# Antibody edits against a bacterial acyl-CoA hydrolase

Target, a bacterial acyl-CoA hydrolase: MNDSPDPRTCLPAHRQPELRVMPMPADLNPEGNVFGGWIMSMVDIAGAIPAHRRARSRVATVAVNSFAFRQPVSVGDLVSFYAEVVATGRSSVTVDVEVYAERDLENPVVVKVTEARLTYVALDEHGRKQLVPPASPAAPERPAPPSHS

Starting antibody Fv (heavy chain H:, light chain L:, each numbered sequentially; target residues take no prefix): VH: DVQLQESGPSLVKPSQTLSLTCSVTGDSVADGFWSWIRKFPGNRLEYMGYVGDNGSLNYNPSLKSRISITRDTSKNQYYLDLNSVTTEDTATYYCANLPDGYWGQGTLVTVSA VL: DIVLTQSPATLSVTPGNSVSLSCRASQSVFYFLHWYQQKSHESPRLLIKAVSERVSGIPSRFSGSGSGTDFTLSINSVETEDFGMYFCQQSFGEPPTFGGGTKLEIK

Here is the predicted structure of the unmutated complex.
């Protein structure tokens, strides 16, 4: 019966998550759902990984351009965080983060939990803003047009 | 050593356009996020908008119909235009790079007949 | 818009004593909360970013704490140079917003 929107989906094909974790009991509210602060922290870490790779340096979060909770996360969920660079400025990297929960080992169901867009700035060893290096010529630029997706 | 300096008129008549310039030294306006913030009498601060290092624009929705932020990378300056001002736009206007914590000294603009 | 409410509006303190300044958000801003100082006739100065991360060059007597909706700036052993305005700013929601400020003045 699909009287309400069906949240079920698939994990992104041909992509590796930046993080794949199960929430610990300390991460849960009294109803057994994960606190939103935990998800925000994991999103921030997950987004920083490709930002760090692209910048070839430390990065710091300077903006959360959008953030949407779509579904709760519960104990027993396996939570996967996918992150992708979608834009670069001269000293900044913008990343989309998608979060999925896998539940029920016997009858696996995947739901999208969170979508976010974050902007990071590249930092030198003293914590000062620095330029993002040019993109590698060997790297494909297929993700460049995701700003329309 | 980054410095920002506002310049422009101190007095503007109602219904005119308020135009300000921020001159930046020690950093490039092509890099980072360059904002305008204003401080009303009574110490209330309002974020107005920014121009980003990828050319993106972000405006406070409350001002979106009246505001324009532009930049000139050859002069290393960025600009505020606020159309159709009223006396309620009287404020000290700051240019700022919020993520890095750099602010100009501010310029008082009075809107009166 | 996310409203930041600072209290008290004015705080009178004798140098050497410690104070705490409050900032409350109308909805969670998680850890995207920052603190500024502005002395008379000076530019605003970023003190603390991301709740508790002191900016380079800021004295250790300044510290920040909190999460979600409730945040505190603490100044241990206030010095005469610390008097002025303090405001919080959030960078989670768009547009970014500022608190109404707390004036720290000599008692």
């Amino acid at each position: 019966m699909n009287d309400s929107p069906d949240p079920r989906t698939c994990l992104p094909a041909h992509r590796q998550p930046e993080l794949r974790v199960m929430p610990m009991p300390a991460d849960l509210n009294p109803e057994g759902n994960v606190f939103g602060g935990w998800i925000m922290s994991m999103v921030d870490i997950a987004g920083a990984i490709p930002a760090h790779r692209r910048a070839r340096s430390r990065v710091a979060t300077v903006a959360v351009n959008s953030f949407a909770f779509r579904q709760p996360v519960s104990v027993g969920d396996l939570v996967s965080f996918y992150a992708e660079v979608v834009a670069t400025g001269r000293s900044s990297v913008t990343v989309d983060v998608e979060v999925y929960a896998e539940r029920d080992l016997e009858n696996p169901v995947v739901v999208k939990v969170t979508e976010a867009r974050l902007t990071y700035v590249a930092l030198d060893e003293h914590g000062r803003k620095q330029l993002v290096p040019p993109a590698s010529p060997a790297a494909p630029e297929r993700p460049a047009p995701p700003s329309h997706s | 050593d980054v410095q920002l300096q506002e310049s422009g008129p101190s007095l503007v008549k109602p219904s005119q356009t308020l135009s300000l310039t921020c001159s930046v030294t020690g950093d490039s306006v092509a890099d980072g996020f360059w904002s305008w913030i204003r401080k009303f009498p009574g110490n209330r601060l309002e974020y107005m908008g920014y121009v980003g290092d990828n050319g993106s624009l972000n405006y406070n929705p409350s001002l979106k119909s009246r505001i324009s932020i532009t930049r000139d990378t050859s002069k290393n300056q960025y600009y505020l235009d606020l159309n159709s001002v009223t006396t309620e736009d009287t404020a000290t206007y700051y240019c700022a790079n919020l993520p890095d914590g750099y602010w100009g000294q501010g310029t008082l603009v009075t809107v009166s007949a | 818009d996310i409203v930041l409410t600072q209290s008290p509006a004015t705080l009178s303190v004798t140098p050497g004593n410690s104070v705490s300044l409050s900032c409350r958000a109308s909805q969670s801003v998680f850890y995207f909360l920052h603190w500024y100082q502005q002395k008379s006739h000076e530019s605003p100065r970023l003190l603390i970013k991301a709740v508790s991360e002191r900016v380079s060059g800021i004295p250790s007597r300044f510290s920040g704490s909190g999460s979600g909706t409730d945040f505190t700036l603490s100044i241990n052993s206030v010095e005469t140079e610390d008097f002025g305005m303090y405001f919080c700013q959030q960078s989670f929601g768009e547009p970014p917003t500022f608190g109404g400020g707390t004036k720290l003045e000599i008692k």

All structures and effects on binding described here are computational predictions, and none has been checked by experiment.

## H:Y50→I

The H:Y50→I variant scores far below the starting design. The tyrosine, in CDR-H2, only grazes N65 on a target strand, and with isoleucine the model finds no reliable placement for the antibody. So faint a contact does not explain so large a loss. The ring may support neighbouring binder loops in a way that a shorter, branched side chain cannot.

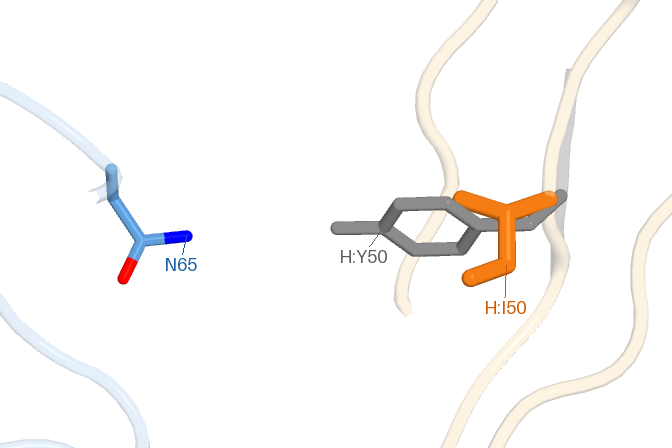
H:Y50→I near N65, with the variant laid onto the earlier pose, the old side chain in gray, the new one in orange and target residues in blue. These views use one predicted model apiece and draw its polar contacts as dashes; the discussion ignores those that don't recur across predictions.

## H:P99→F

With H:P99→F, predicted affinity rises. Proline at this CDR-H3 position rests against V62, whereas phenylalanine reaches both V62 and V121. These strand valines offer a nonpolar surface, and a broad ring plausibly covers it better than compact proline. Elsewhere, S91 gains hydrogen bonds from the H:G32 backbone and from H:D53. The edit is kept, and this variant becomes the running best.

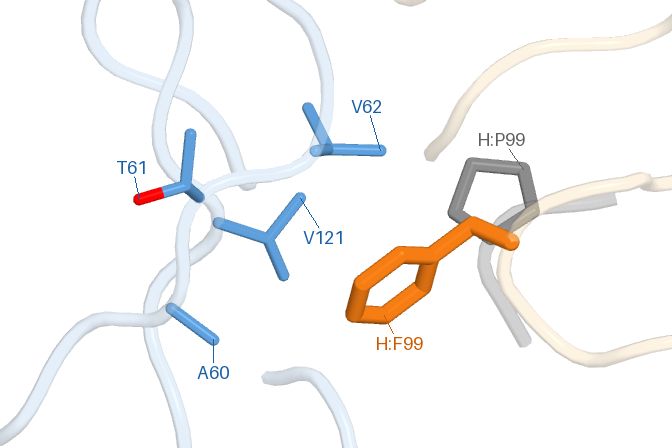
H:P99→F beside target residues A60, T61, V62 and V121.

## H:D53→G

H:D53→G is far less likely to bind, by the model, than the running best. In CDR-H2, the aspartate lies against G89 and R90 and hydrogen-bonds to the backbone of R90, S91 and S92, as well as to both serine side chains. A carboxylate is well suited to gathering backbone NH and hydroxyl groups around a loop. Glycine has no side chain to do this, which probably explains why the variant has no dependable pose.

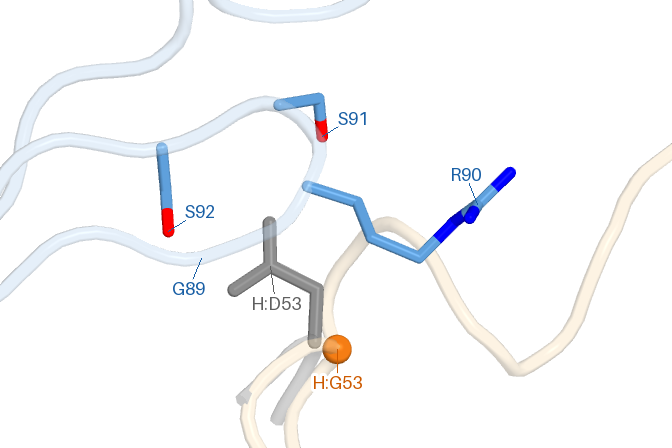
H:D53→G with G89, R90, S91 and S92, the variant superimposed on the earlier pose.

## L:Y31→L

Predicted affinity falls with L:Y31→L. This CDR-L1 tyrosine leans against D44 on a target helix and forms a hydrogen bond with it, while leucine keeps no consistent contact with the target. An exposed carboxylate is a natural partner for a hydroxyl, so the loss likely reflects leucine's shorter reach and lack of a donor. Tyrosine stays.

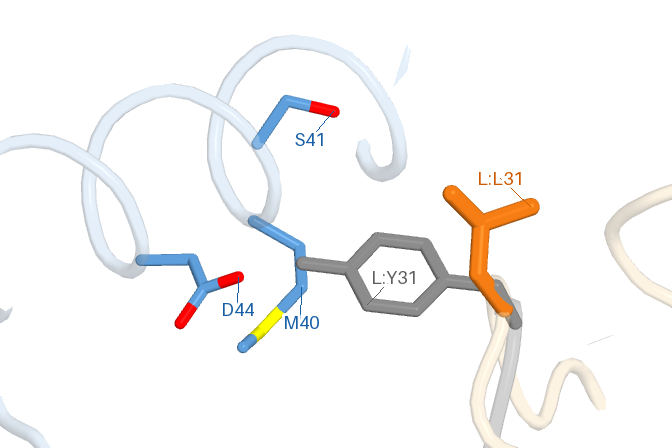
L:Y31→L near target residues M40, S41 and D44.

## L:F30→G

The L:F30→G variant is predicted to bind better than the running best. The CDR-L1 phenylalanine touches G36, G37, M40 and F69, whereas glycine merely brushes G37 and M40. Its neighbours adjust: L:F32 exchanges M40 for D44, and L:F92 gains F69. The hydrogen bond from the H:G32 backbone to S91 disappears.

Lost contact alone cannot account for an improvement. One reading is that the bulky ring crowds the helix, and that removing it lets other aromatic side chains settle more favorably. The edit is carried forward alongside H:F99.

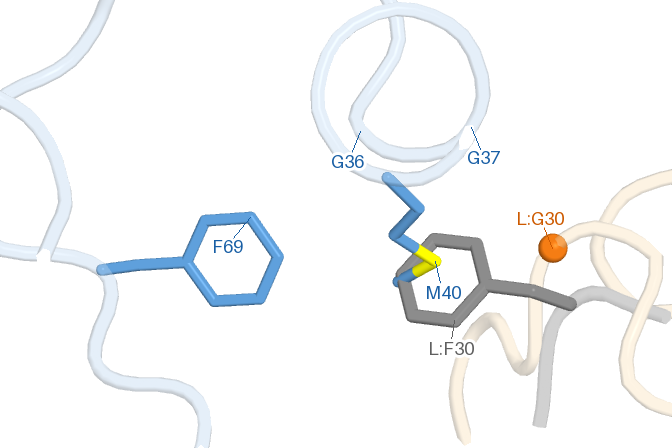
L:F30→G with G36, G37, M40 and F69 of the target.

## H:D53→L

H:D53→L scores far below the running best. The aspartate's hydrogen bonds to R90, S91 and S92 vanish, and the antibody adopts a different pose, in which the leucine only skims target residues P25, L28 and V75. Leucine resembles aspartate in shape but has no side-chain acceptors. Together with the glycine result, this suggests that filling the space is insufficient and that the loop needs a polar partner.

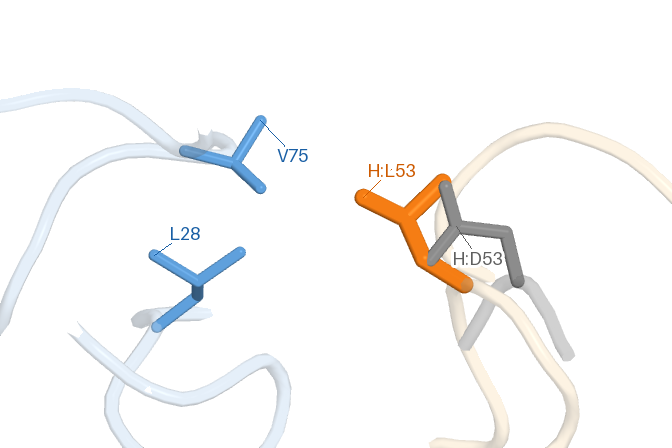
H:D53→L near target residues L28 and V75, with the earlier binder laid onto the new pose.

## H:D100→E

H:D100→E leaves predicted affinity about the same. In the running best, this CDR-H3 aspartate hardly reaches K129, and the longer glutamate forms a salt bridge with it. An ion pair with a flexible loop lysine may gain little once the costs of shedding water and restraining both side chains are paid. The edit is not retained.

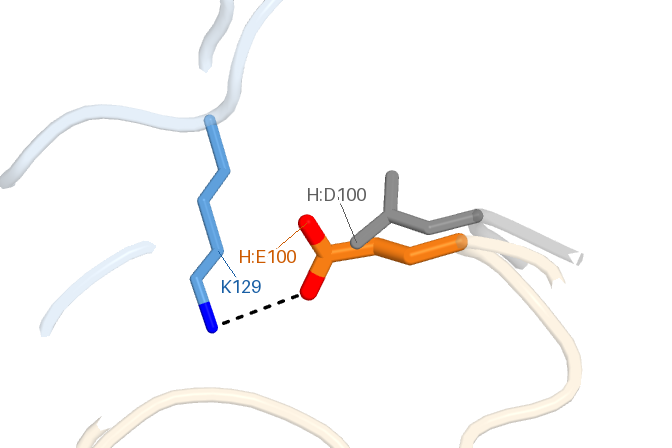
H:D100→E beside target residue K129.

## H:A30→E

The H:A30→E variant scores about level with the running best. Alanine in CDR-H1 already touches R90, and glutamate preserves that contact while adding a salt bridge. The charges are complementary, but R90 has had an acidic partner in H:D31 from the start, so another may be largely redundant. Alanine remains.

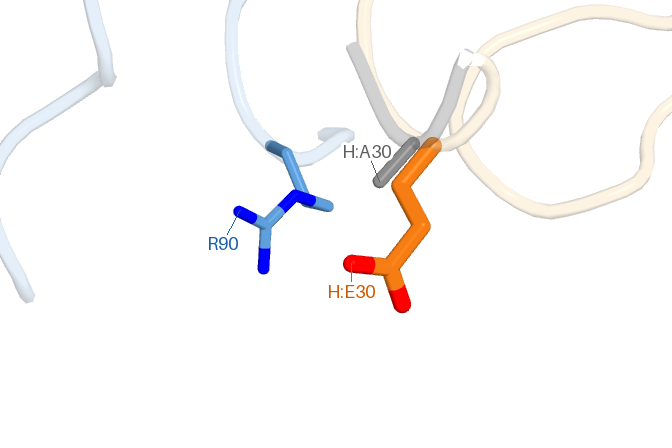
H:A30→E beside target residue R90.

## H:G32→A

Predicted affinity rises with H:G32→A. The CDR-H1 glycine has only marginal contact with S91 and K129, while alanine sits against K129. Nearby, H:D31 gains a backbone hydrogen bond to S91 and a contact with L131, and H:N54 gains a hydrogen bond to the T88 backbone.

The added methyl group may both fill a small gap and restrict the binder's backbone, positioning the surrounding residues more effectively. This variant becomes the running best.

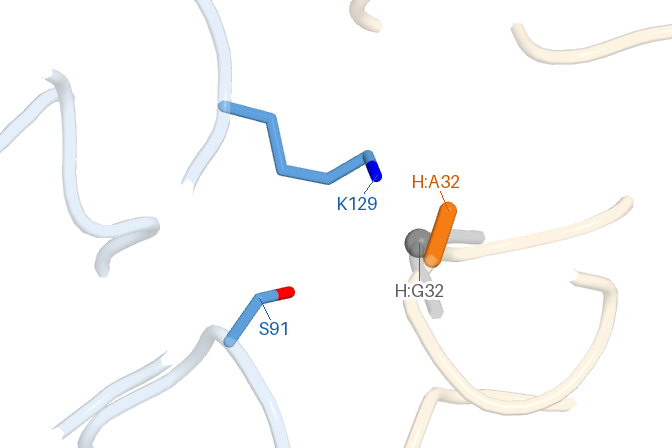
H:G32→A with target residues S91 and K129.

## H:D27→W

With H:D27→W, the antibody is predicted to bind worse. The CDR-H1 aspartate forms a salt bridge with K129. Tryptophan lies against the same lysine but offers no opposite charge, and the contact between H:A32 and K129 is lost too. Although an indole can interact favorably with lysine, here it appears a poor substitute for the ion pair and may disturb the adjacent fit. Aspartate is retained.

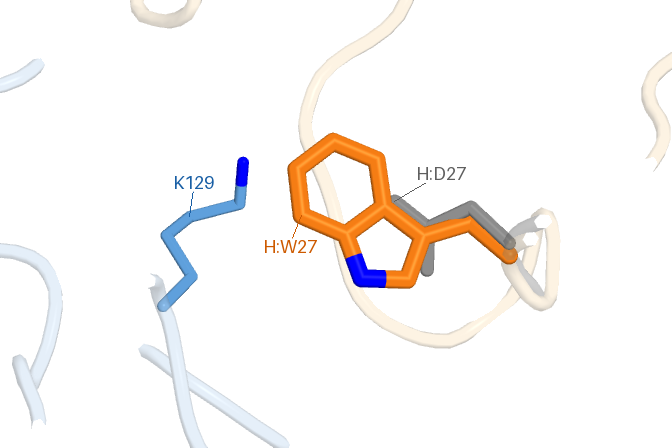
H:D27→W beside target residue K129.

## L:S28→I

L:S28→I is about as likely to bind, by the model, as the running best. The CDR-L1 serine is barely within reach of G37 and M40, whereas isoleucine makes firmer contact with G36 and M40. A nonpolar side chain suits methionine, but the extra contact brings no clear benefit, perhaps because it is peripheral. The serine stays.

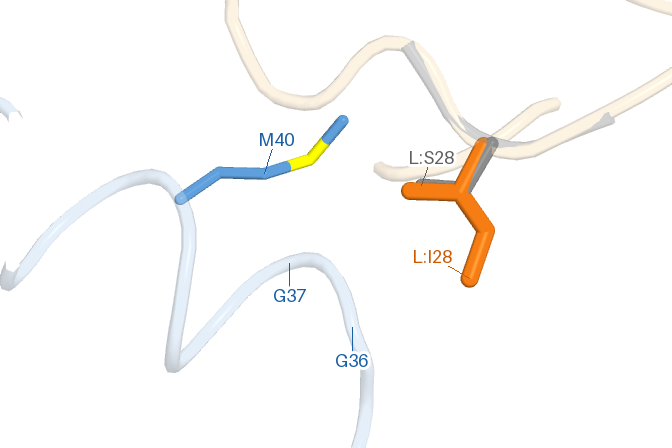
L:S28→I near G36, G37 and M40 of the target.

## L:F92→T

The L:F92→T variant scores below the running best. From CDR-L3, phenylalanine spans M40 on the helix and the strand residues V64, F67 and F69. Threonine keeps only M40. Being small and partly polar, it probably leaves uncovered a hydrophobic patch that an aromatic ring matches well. The edit is dropped.

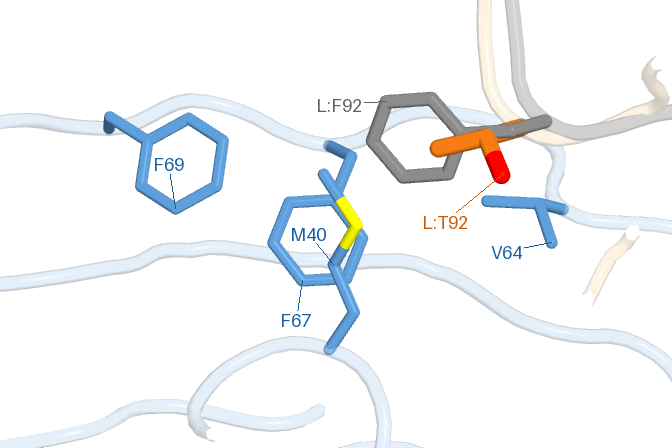
L:F92→T with target residues M40, V64, F67 and F69.

## H:D53→Q

Predicted affinity falls sharply with H:D53→Q. In the running best, aspartate maintains its hydrogen-bond network with R90, S91 and S92, joined by a backbone-to-backbone bond with R90. With glutamine, the model cannot settle on a trustworthy pose.

Glutamine can form hydrogen bonds, but it is longer and uncharged, and it replaces an acceptor oxygen with a donor group. Taken with glycine and leucine, it suggests that the loop needs a short carboxylate rather than polarity in general, although these variants do not separate length from charge.

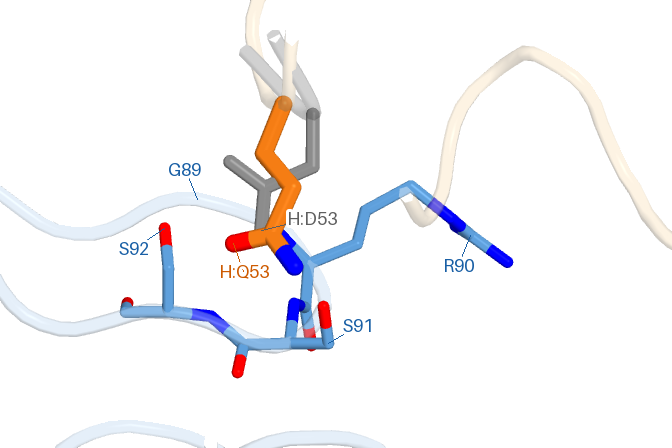
H:D53→Q with G89, R90, S91 and S92, the variant overlaid on the earlier pose.

## H:F33→R

H:F33→R is predicted to bind much worse than the running best. The CDR-H1 phenylalanine lies across the strand residues V62, S92, T119 and V121, and the arginine variant yields no credible placement. This surface is uncharged and partly hydrophobic. Arginine would likely sacrifice the ring's fit while burying a charge with no acidic partner among these residues.

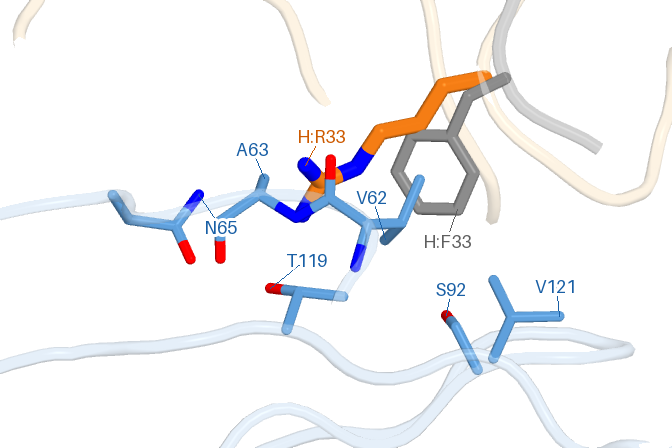
H:F33→R near V62, A63, N65, S92, T119 and V121, with the variant placed on the earlier pose.

## H:N54→D

Predicted affinity is essentially unchanged by H:N54→D. Asparagine in CDR-H2 hydrogen-bonds to the T88 backbone and rests against G89. Aspartate, which cannot donate to a backbone carbonyl, only grazes both, and H:F99 also loses contact with T61. These interactions therefore seem to contribute little overall. The running best keeps asparagine.

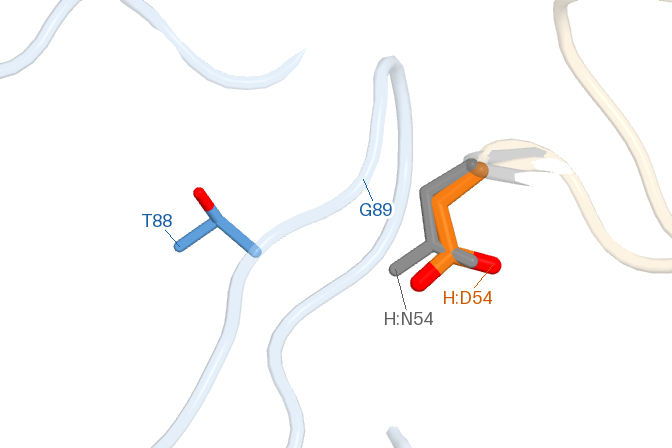
H:N54→D beside target residues T88 and G89.

## H:F99→I

The H:F99→I variant is less likely to bind, by the model. In the running best, phenylalanine covers A60, T61, V62, V121 and L123, while isoleucine reaches only the valines. H:Y50 loses a hydrogen bond to N65, and H:N54 loses its hold on T88 and G89.

New contacts do not compensate: H:D53 meets R90, and H:D100 touches R128 and hydrogen-bonds to the K129 backbone. Since phenylalanine is favored over both proline and isoleucine, the breadth of the ring seems to matter beyond hydrophobicity alone. The edit is not kept.

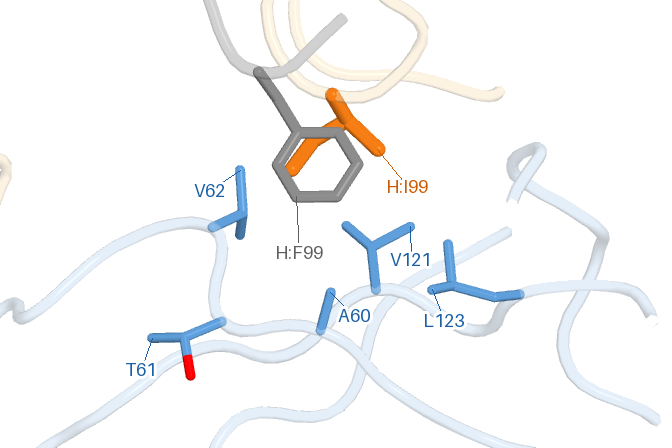
H:F99→I with A60, T61, V62, V121 and L123 of the target.

## The final design and what the target wants

The best design overall carries H:P99→F + L:F30→G + H:G32→A. It scores far above the starting design, and its interface is modelled with confidence.

Final sequences: VH: DVQLQESGPSLVKPSQTLSLTCSVTGDSVADAFWSWIRKFPGNRLEYMGYVGDNGSLNYNPSLKSRISITRDTSKNQYYLDLNSVTTEDTATYYCANLFDGYWGQGTLVTVSA VL: DIVLTQSPATLSVTPGNSVSLSCRASQSVGYFLHWYQQKSHESPRLLIKAVSERVSGIPSRFSGSGSGTDFTLSINSVETEDFGMYFCQQSFGEPPTFGGGTKLEIK

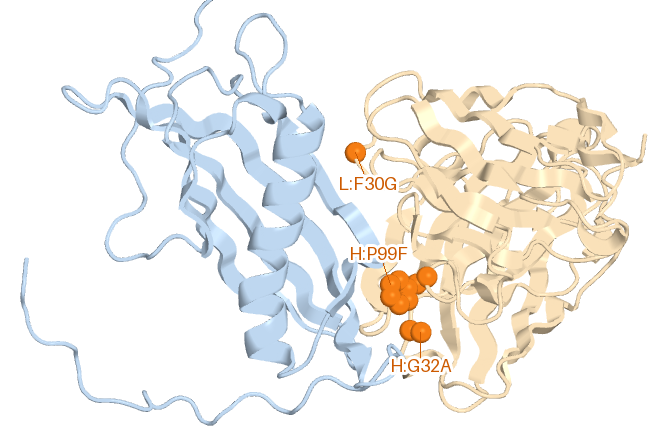
The final complex, with the target in pale blue, the binder in pale orange and the side chains that differ from the start as orange spheres.

The predictions favor aromatic coverage of the target's strands: H:F33 over V62, S92, T119 and V121, H:F99 over the patch formed by A60, T61, V62, V121 and L123, and L:F92 over V64, F67, F69 and helical M40. They also favor well-placed polar partners, above all the short carboxylate of H:D53 at R90, S91 and S92, along with acidic H:D27 at K129 and the L:Y31 hydroxyl at D44. Tyrosine is preferred at H:50, though its sparse contacts leave the reason uncertain.

Small residues are favored elsewhere, with glycine at L:30 beside the helix and alanine at H:32 against K129. Extra salt bridges from H:30 or H:100 and extra nonpolar contact from L:28 offer no clear predicted gain. The changes to avoid, by the model, are replacing H:D53, putting a positive charge at H:33, shrinking the rings over the strands, and trading the polar partners of D44 and K129 for hydrophobic side chains.